The binder covers a largely helical patch on adenylate kinase from Actinacidiphila oryziradicis. Two target helices and their adjoining loops present a mix of nonpolar, polar and charged side chains to the binder, a 93-residue miniprotein.

Target sequence: MPSLSPRVLVAGSSDAERGARADRLARFFRVPHLSVCEVIRDHAAPSAKDAPVLRVVAARLVDSPGYVIDAAPRTLAEAAAVDGLLASLAVPADLVVHLRSDEPPGVVIGYYQARGTLAQFLPGTDDEAIVASVKRALLNRKARAVHP

Starting binder: SNIDFEKLKKAKNAAEAYEILKESLALSVLENVEIFEDFVAETGGKPSIEALDGFLIIAMKLNQRAAERGLTKELKQAKSFIRKVLKKIEELQ

All structures and outcomes here come from a model's predictions, not from measurements. Each round alters the baseline, the best design so far, and every change is to the binder.

## Round 1: position 56

Q: Leu56, in binder helix 4, rests against target Leu54 and Arg55. What does Leu56→Trp do?

A: It ranks far worse and is dropped. The model cannot place this variant reliably, perhaps because the indole ring needs more room than the site offers.

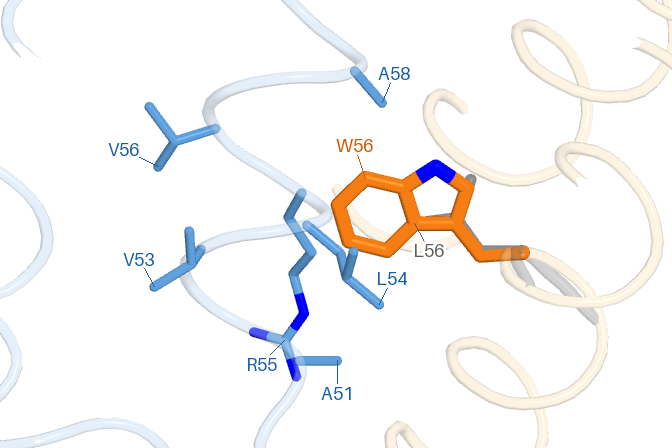
Leu56→Trp is laid onto the earlier pose near target Leu54 and Arg55, with the old side chain gray, the new orange and target residues blue. These views use one predicted model apiece and draw its polar contacts as dashes; the discussion ignores those that don't recur across predictions.

## Round 2: positions 56 and 60

Q: One turn beyond Leu56, Met60 contacts target Leu54, Ser88 and Leu89. How does Leu56→Pro/Met60→Gly fare?

A: The pair is predicted to destabilize the complex greatly and is discarded. No dependable pose emerges. Both substitutions remove packing surface and tend to weaken helices, so either could be responsible.

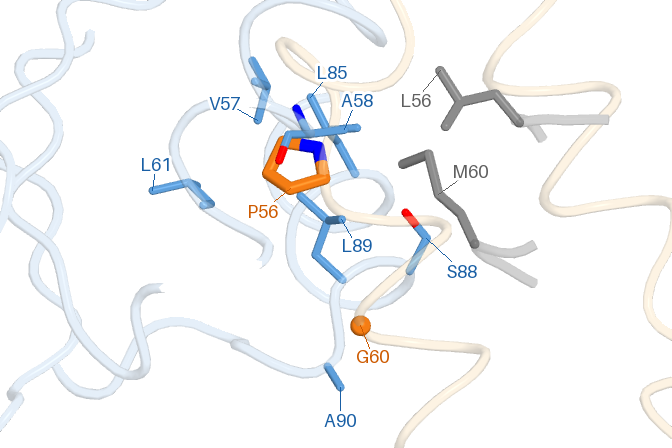
Leu56→Pro/Met60→Gly is overlaid on the earlier pose near target Ala58, Ser88 and Leu89.

## Round 3: position 60

Q: What if Met60→Ser alone shortens the side chain touching target Leu54, Ser88 and Leu89?

A: The ranking is essentially unchanged, and the baseline stays. Serine reaches only target Leu54, suggesting that methionine's other contacts add little.

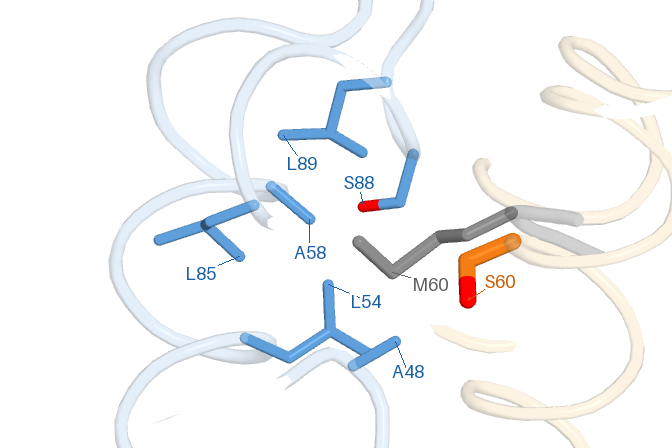
Met60→Ser is shown with target Leu54, Ser88 and Leu89.

## Round 4: positions 30 and 60

Q: Leu30, in binder helix 3, has no consistent target contact, while Met60 has the partners just described. What follows from Leu30→Lys/Met60→Leu?

A: This variant ranks better and becomes the baseline. Lys30 makes no regular contact either, Leu60 keeps methionine's partners, and binder Ala14 and Ile57 now touch target Ala48. The less flexible leucine may fit better between the target's leucines, but the two changes cannot be credited separately.

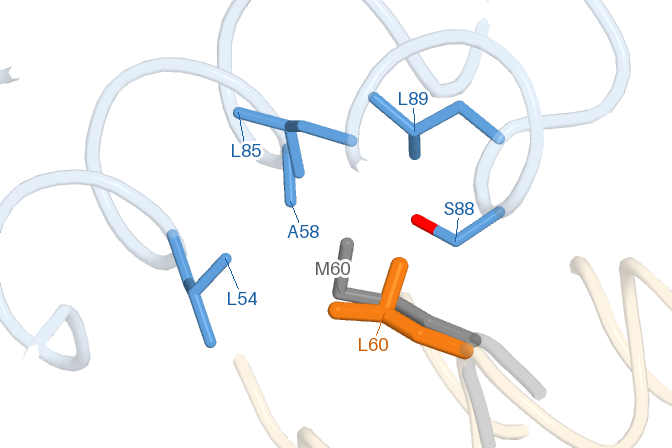
Met60→Leu is shown with target Leu54, Ser88 and Leu89.

## Round 5: position 83

Q: Arg83, in binder helix 5, lies against target Val62 and forms a salt bridge with target Asp63. What happens with Arg83→Ala?

A: It ranks much worse and is rejected. The binder's placement becomes uncertain, probably because alanine offers neither the positive charge nor the long stem for packing.

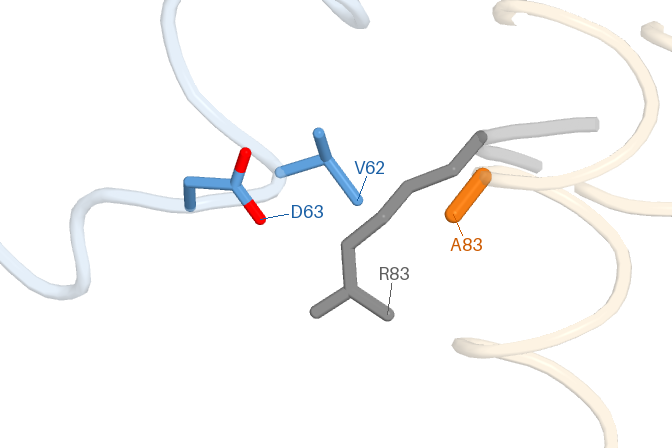
Arg83→Ala is shown with target Val62 and Asp63.

## Round 6: position 86

Q: Binder Leu86 covers target Ala58 and Ala59. What is the effect of Leu86→Val?

A: Valine is predicted to destabilize the complex, so leucine stays. Both alanines are still contacted, but a shorter side chain may cover them less snugly, and valine is less suited to helices.

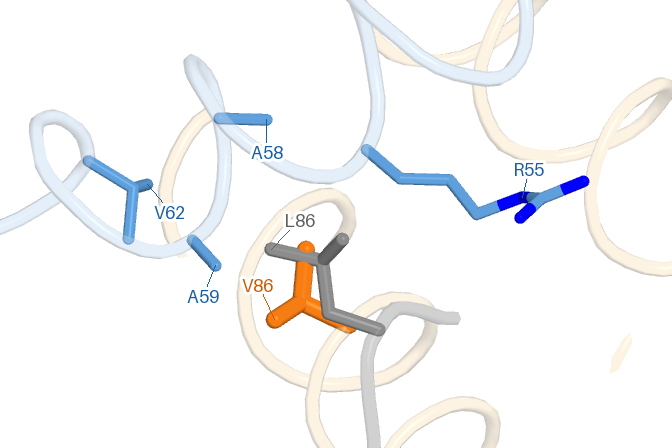
Leu86→Val is shown with target Arg55, Ala58, Ala59 and Val62.

## Round 7: position 67

Q: Ala67, in binder helix 4, touches Ala90 in a target loop. How does Ala67→Phe compare?

A: The change is predicted to stabilize the complex and joins the baseline. Phe67 keeps target Ala90 and reaches Pro92 too. Aromatic rings pack well on proline, which may outweigh the loss of a hydrogen bond from binder Asn63 to the backbone of target Leu89.

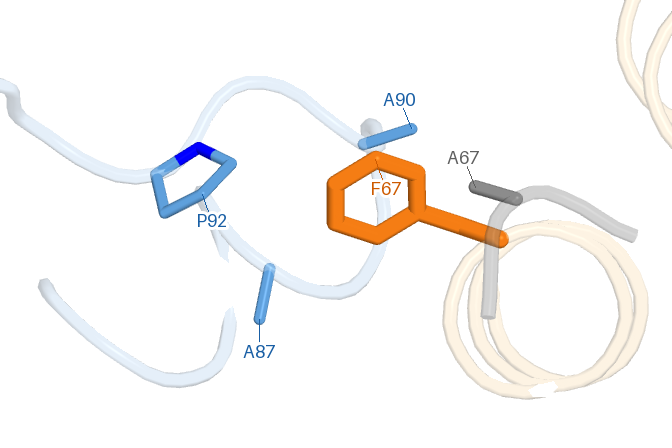
Ala67→Phe is shown with target Ala87, Ala90 and Pro92.

## Round 8: positions 56 and 60

Q: Binder Leu56 and Leu60 share target Leu54, with the former also touching Arg55 and the latter Ser88 and Leu89. What does Leu56→Glu/Leu60→Arg do?

A: The pair ranks far worse and is set aside. The model finds no convincing arrangement. Burying charges against leucines is probably costly, even with target Arg55 as a possible partner for glutamate.

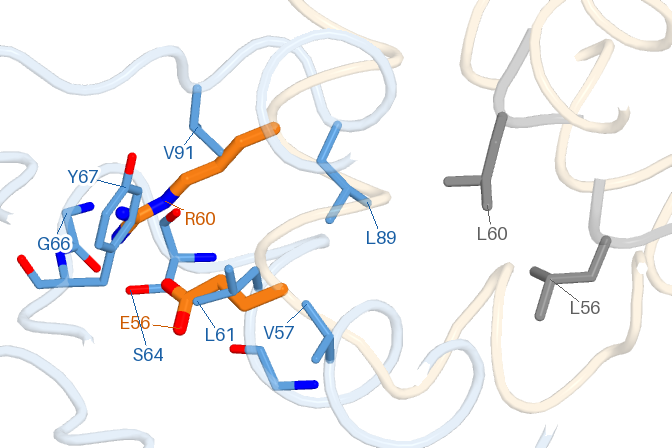
Leu56→Glu/Leu60→Arg is overlaid on the earlier pose near target Val57, Arg60, Leu61 and Leu89.

## Round 9: position 64

Q: Binder Gln64 sits against target Ala87 and Ser88. How does Gln64→Trp fare?

A: A large destabilization is predicted, and glutamine stays. With no trustworthy pose to inspect, crowding by the rigid ring is only a plausible explanation.

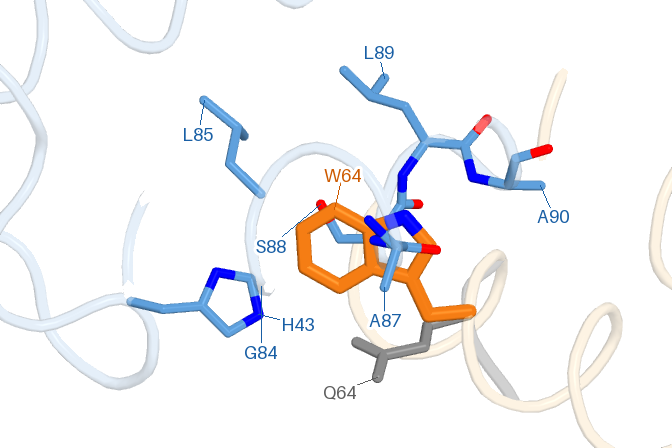
Gln64→Trp is overlaid on the earlier pose near target His43, Ala87 and Ser88.

## Round 10: positions 56 and 79

Q: Binder Leu56 contacts target Leu54 and Arg55. Binder Lys79, initially hydrogen-bonded to the backbone of target Leu89, now only grazes it and Val62. What about Leu56→Lys/Lys79→Gly?

A: The variant ranks much worse and is not kept. Its pose is unresolved. Lys56 could be repelled by target Arg55, and glycine could loosen helix 5, but their effects cannot be separated.

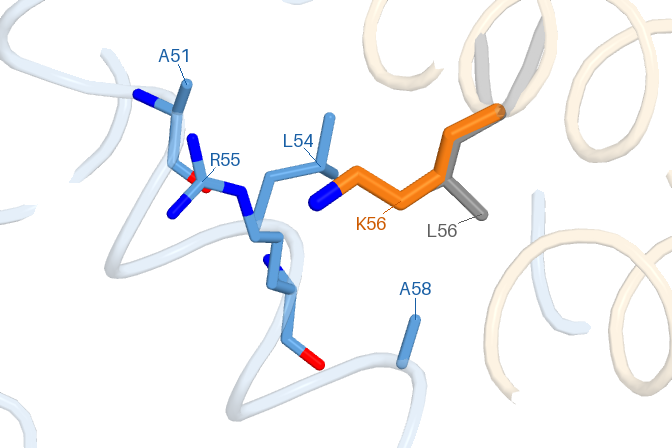
Leu56→Lys is overlaid on the earlier pose near target Leu54 and Arg55.

## Round 11: positions 64 and 86

Q: Binder Gln64 meets target Ala87 and Ser88, and binder Leu86 meets target Ala58 and Ala59. What results from Gln64→Lys/Leu86→Gln?

A: Together they are predicted to destabilize the complex severely, so the baseline holds. No reliable pose is found. The new charge, the polar amide over two alanines, or both may be unfavorable.

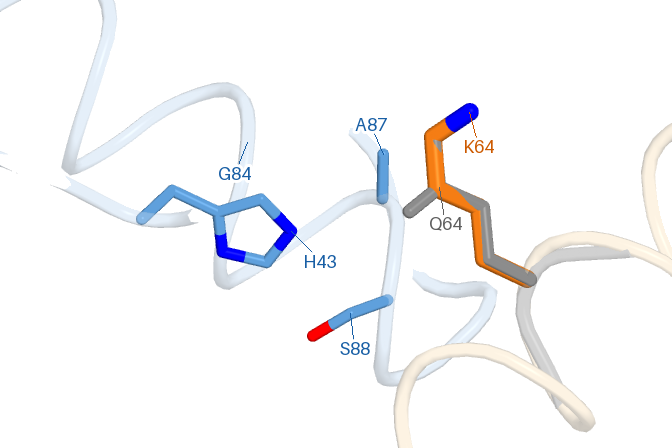
Gln64→Lys is overlaid on the earlier pose near target His43, Ala87 and Ser88.

## Round 12: position 79

Q: Binder Lys79 brushes target Val62 and Leu89. What does Lys79→Met do by itself?

A: It ranks far worse and is dropped, with the binder's position left in doubt. Such faint contacts do not explain so large an effect.

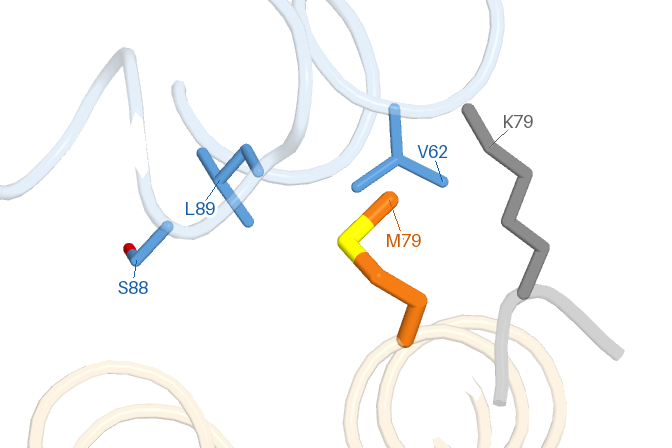
Lys79→Met is shown with target Val62, Ser88 and Leu89.

## Round 13: position 64

Q: Gln64→Glu swaps an amide for a carboxylate beside target Ala87 and Ser88. How does it compare?

A: Glutamate ranks worse and is not adopted. It keeps both contacts with a nearly identical shape, so the likely cost is the charge or the loss of a hydrogen-bond donor.

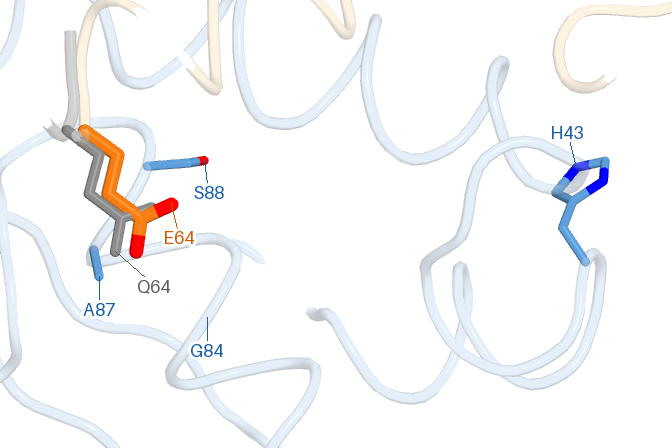
Gln64→Glu is shown with target His43, Gly84, Ala87 and Ser88.

## Round 14: position 56

Q: What happens when Leu56→Ala trims the side chain lying on target Leu54 and Arg55?

A: The model predicts a strongly destabilized complex, and leucine remains. No pose is dependable. Since alanine and tryptophan both fare badly, the site seems to need a nonpolar side chain of about leucine's size.

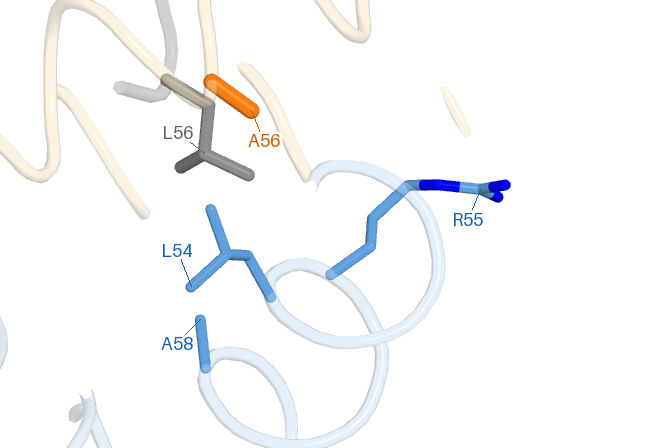
Leu56→Ala is shown with target Leu54, Arg55 and Ala58.

## Round 15: position 61

Q: Lys61, in binder helix 4, has no lasting contact with the target. What follows from Lys61→Tyr?

A: It ranks far worse and is discarded. Tyrosine makes no lasting contact either, and binder Lys79 regains its hydrogen bond to the backbone of target Leu89. These contacts leave the result unexplained.

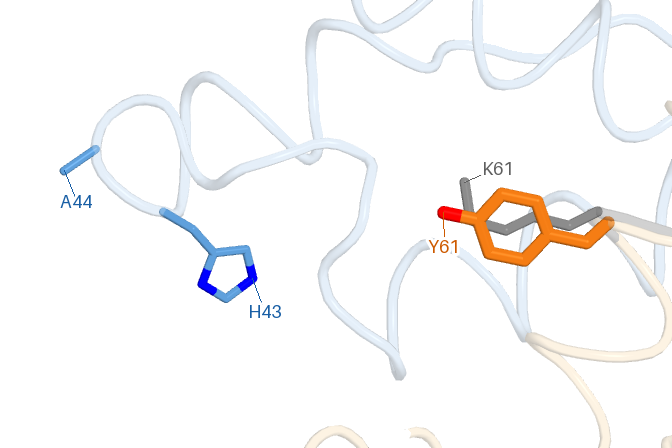
Lys61→Tyr is shown with target His43 and Ala44.

## Round 16: position 75

Q: Leu75, in binder helix 5, only skims target Ala90. How does Leu75→Lys fare?

A: The change is predicted to destabilize the complex greatly and is rejected. The pose becomes uncertain. Leucine may support the binder's own helix packing, since its slight target contact explains little.

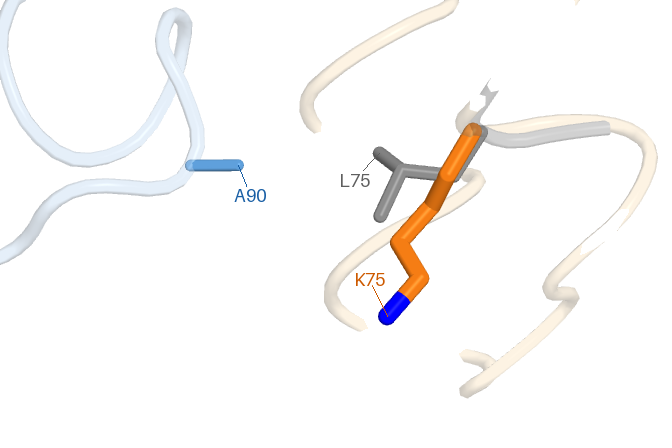
Leu75→Lys is overlaid on the earlier pose near target Ala90.

## Round 17: position 14

Q: Ala14, in binder helix 2, has no consistent target contact in the current baseline. What does Ala14→Ile do?

A: Isoleucine ranks better and is kept. It reaches target Pro46, Ser47 and Ala51, probably extending the nonpolar interface across a gap that alanine leaves open.

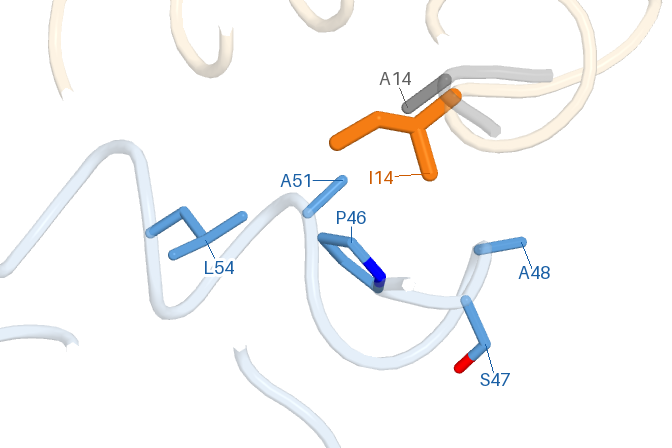
Ala14→Ile is shown with target Pro46, Ser47, Ala48 and Ala51.

## The resulting design

The best design carries Ala14→Ile/Leu30→Lys/Met60→Leu/Ala67→Phe. It ranks far better than the start, and its interface is predicted with confidence.

Final binder: SNIDFEKLKKAKNIAEAYEILKESLALSVKENVEIFEDFVAETGGKPSIEALDGFLIIALKLNQRAFERGLTKELKQAKSFIRKVLKKIEELQ

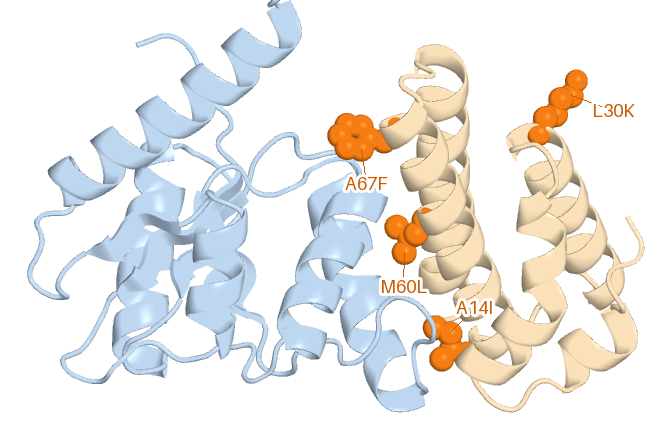
The whole final complex shows the target in pale blue, the binder in pale orange and the changed side chains as orange spheres.

## What this target wants

The predictions favor a nonpolar center built from binder helices 4 and 5: Leu56 on target Leu54 and Arg55, Leu86 on target Ala58 and Ala59, and Leu60 on target Ser88 and Leu89, although position 60 appears more forgiving. At the edges, they favor larger nonpolar side chains in place of alanine, with Ile14 by target Pro46 and Phe67 by target Pro92.

Among polar residues, they favor Arg83 opposite target Asp63 and neutral Gln64 beside target Ala87 and Ser88. Binder Asp53 also forms a salt bridge with target Arg55, and binder Asn63 hydrogen-bonds to the backbone of target Ser88, though neither is varied here.

The predictions disfavor tryptophan at binder positions 56 and 64, shorter side chains at 56, 83 and 86, and charge at 64 and probably in the nonpolar center. They also favor keeping binder Lys61, Leu75 and Lys79, where the replacements tried rank far worse even though these residues have little or no target contact.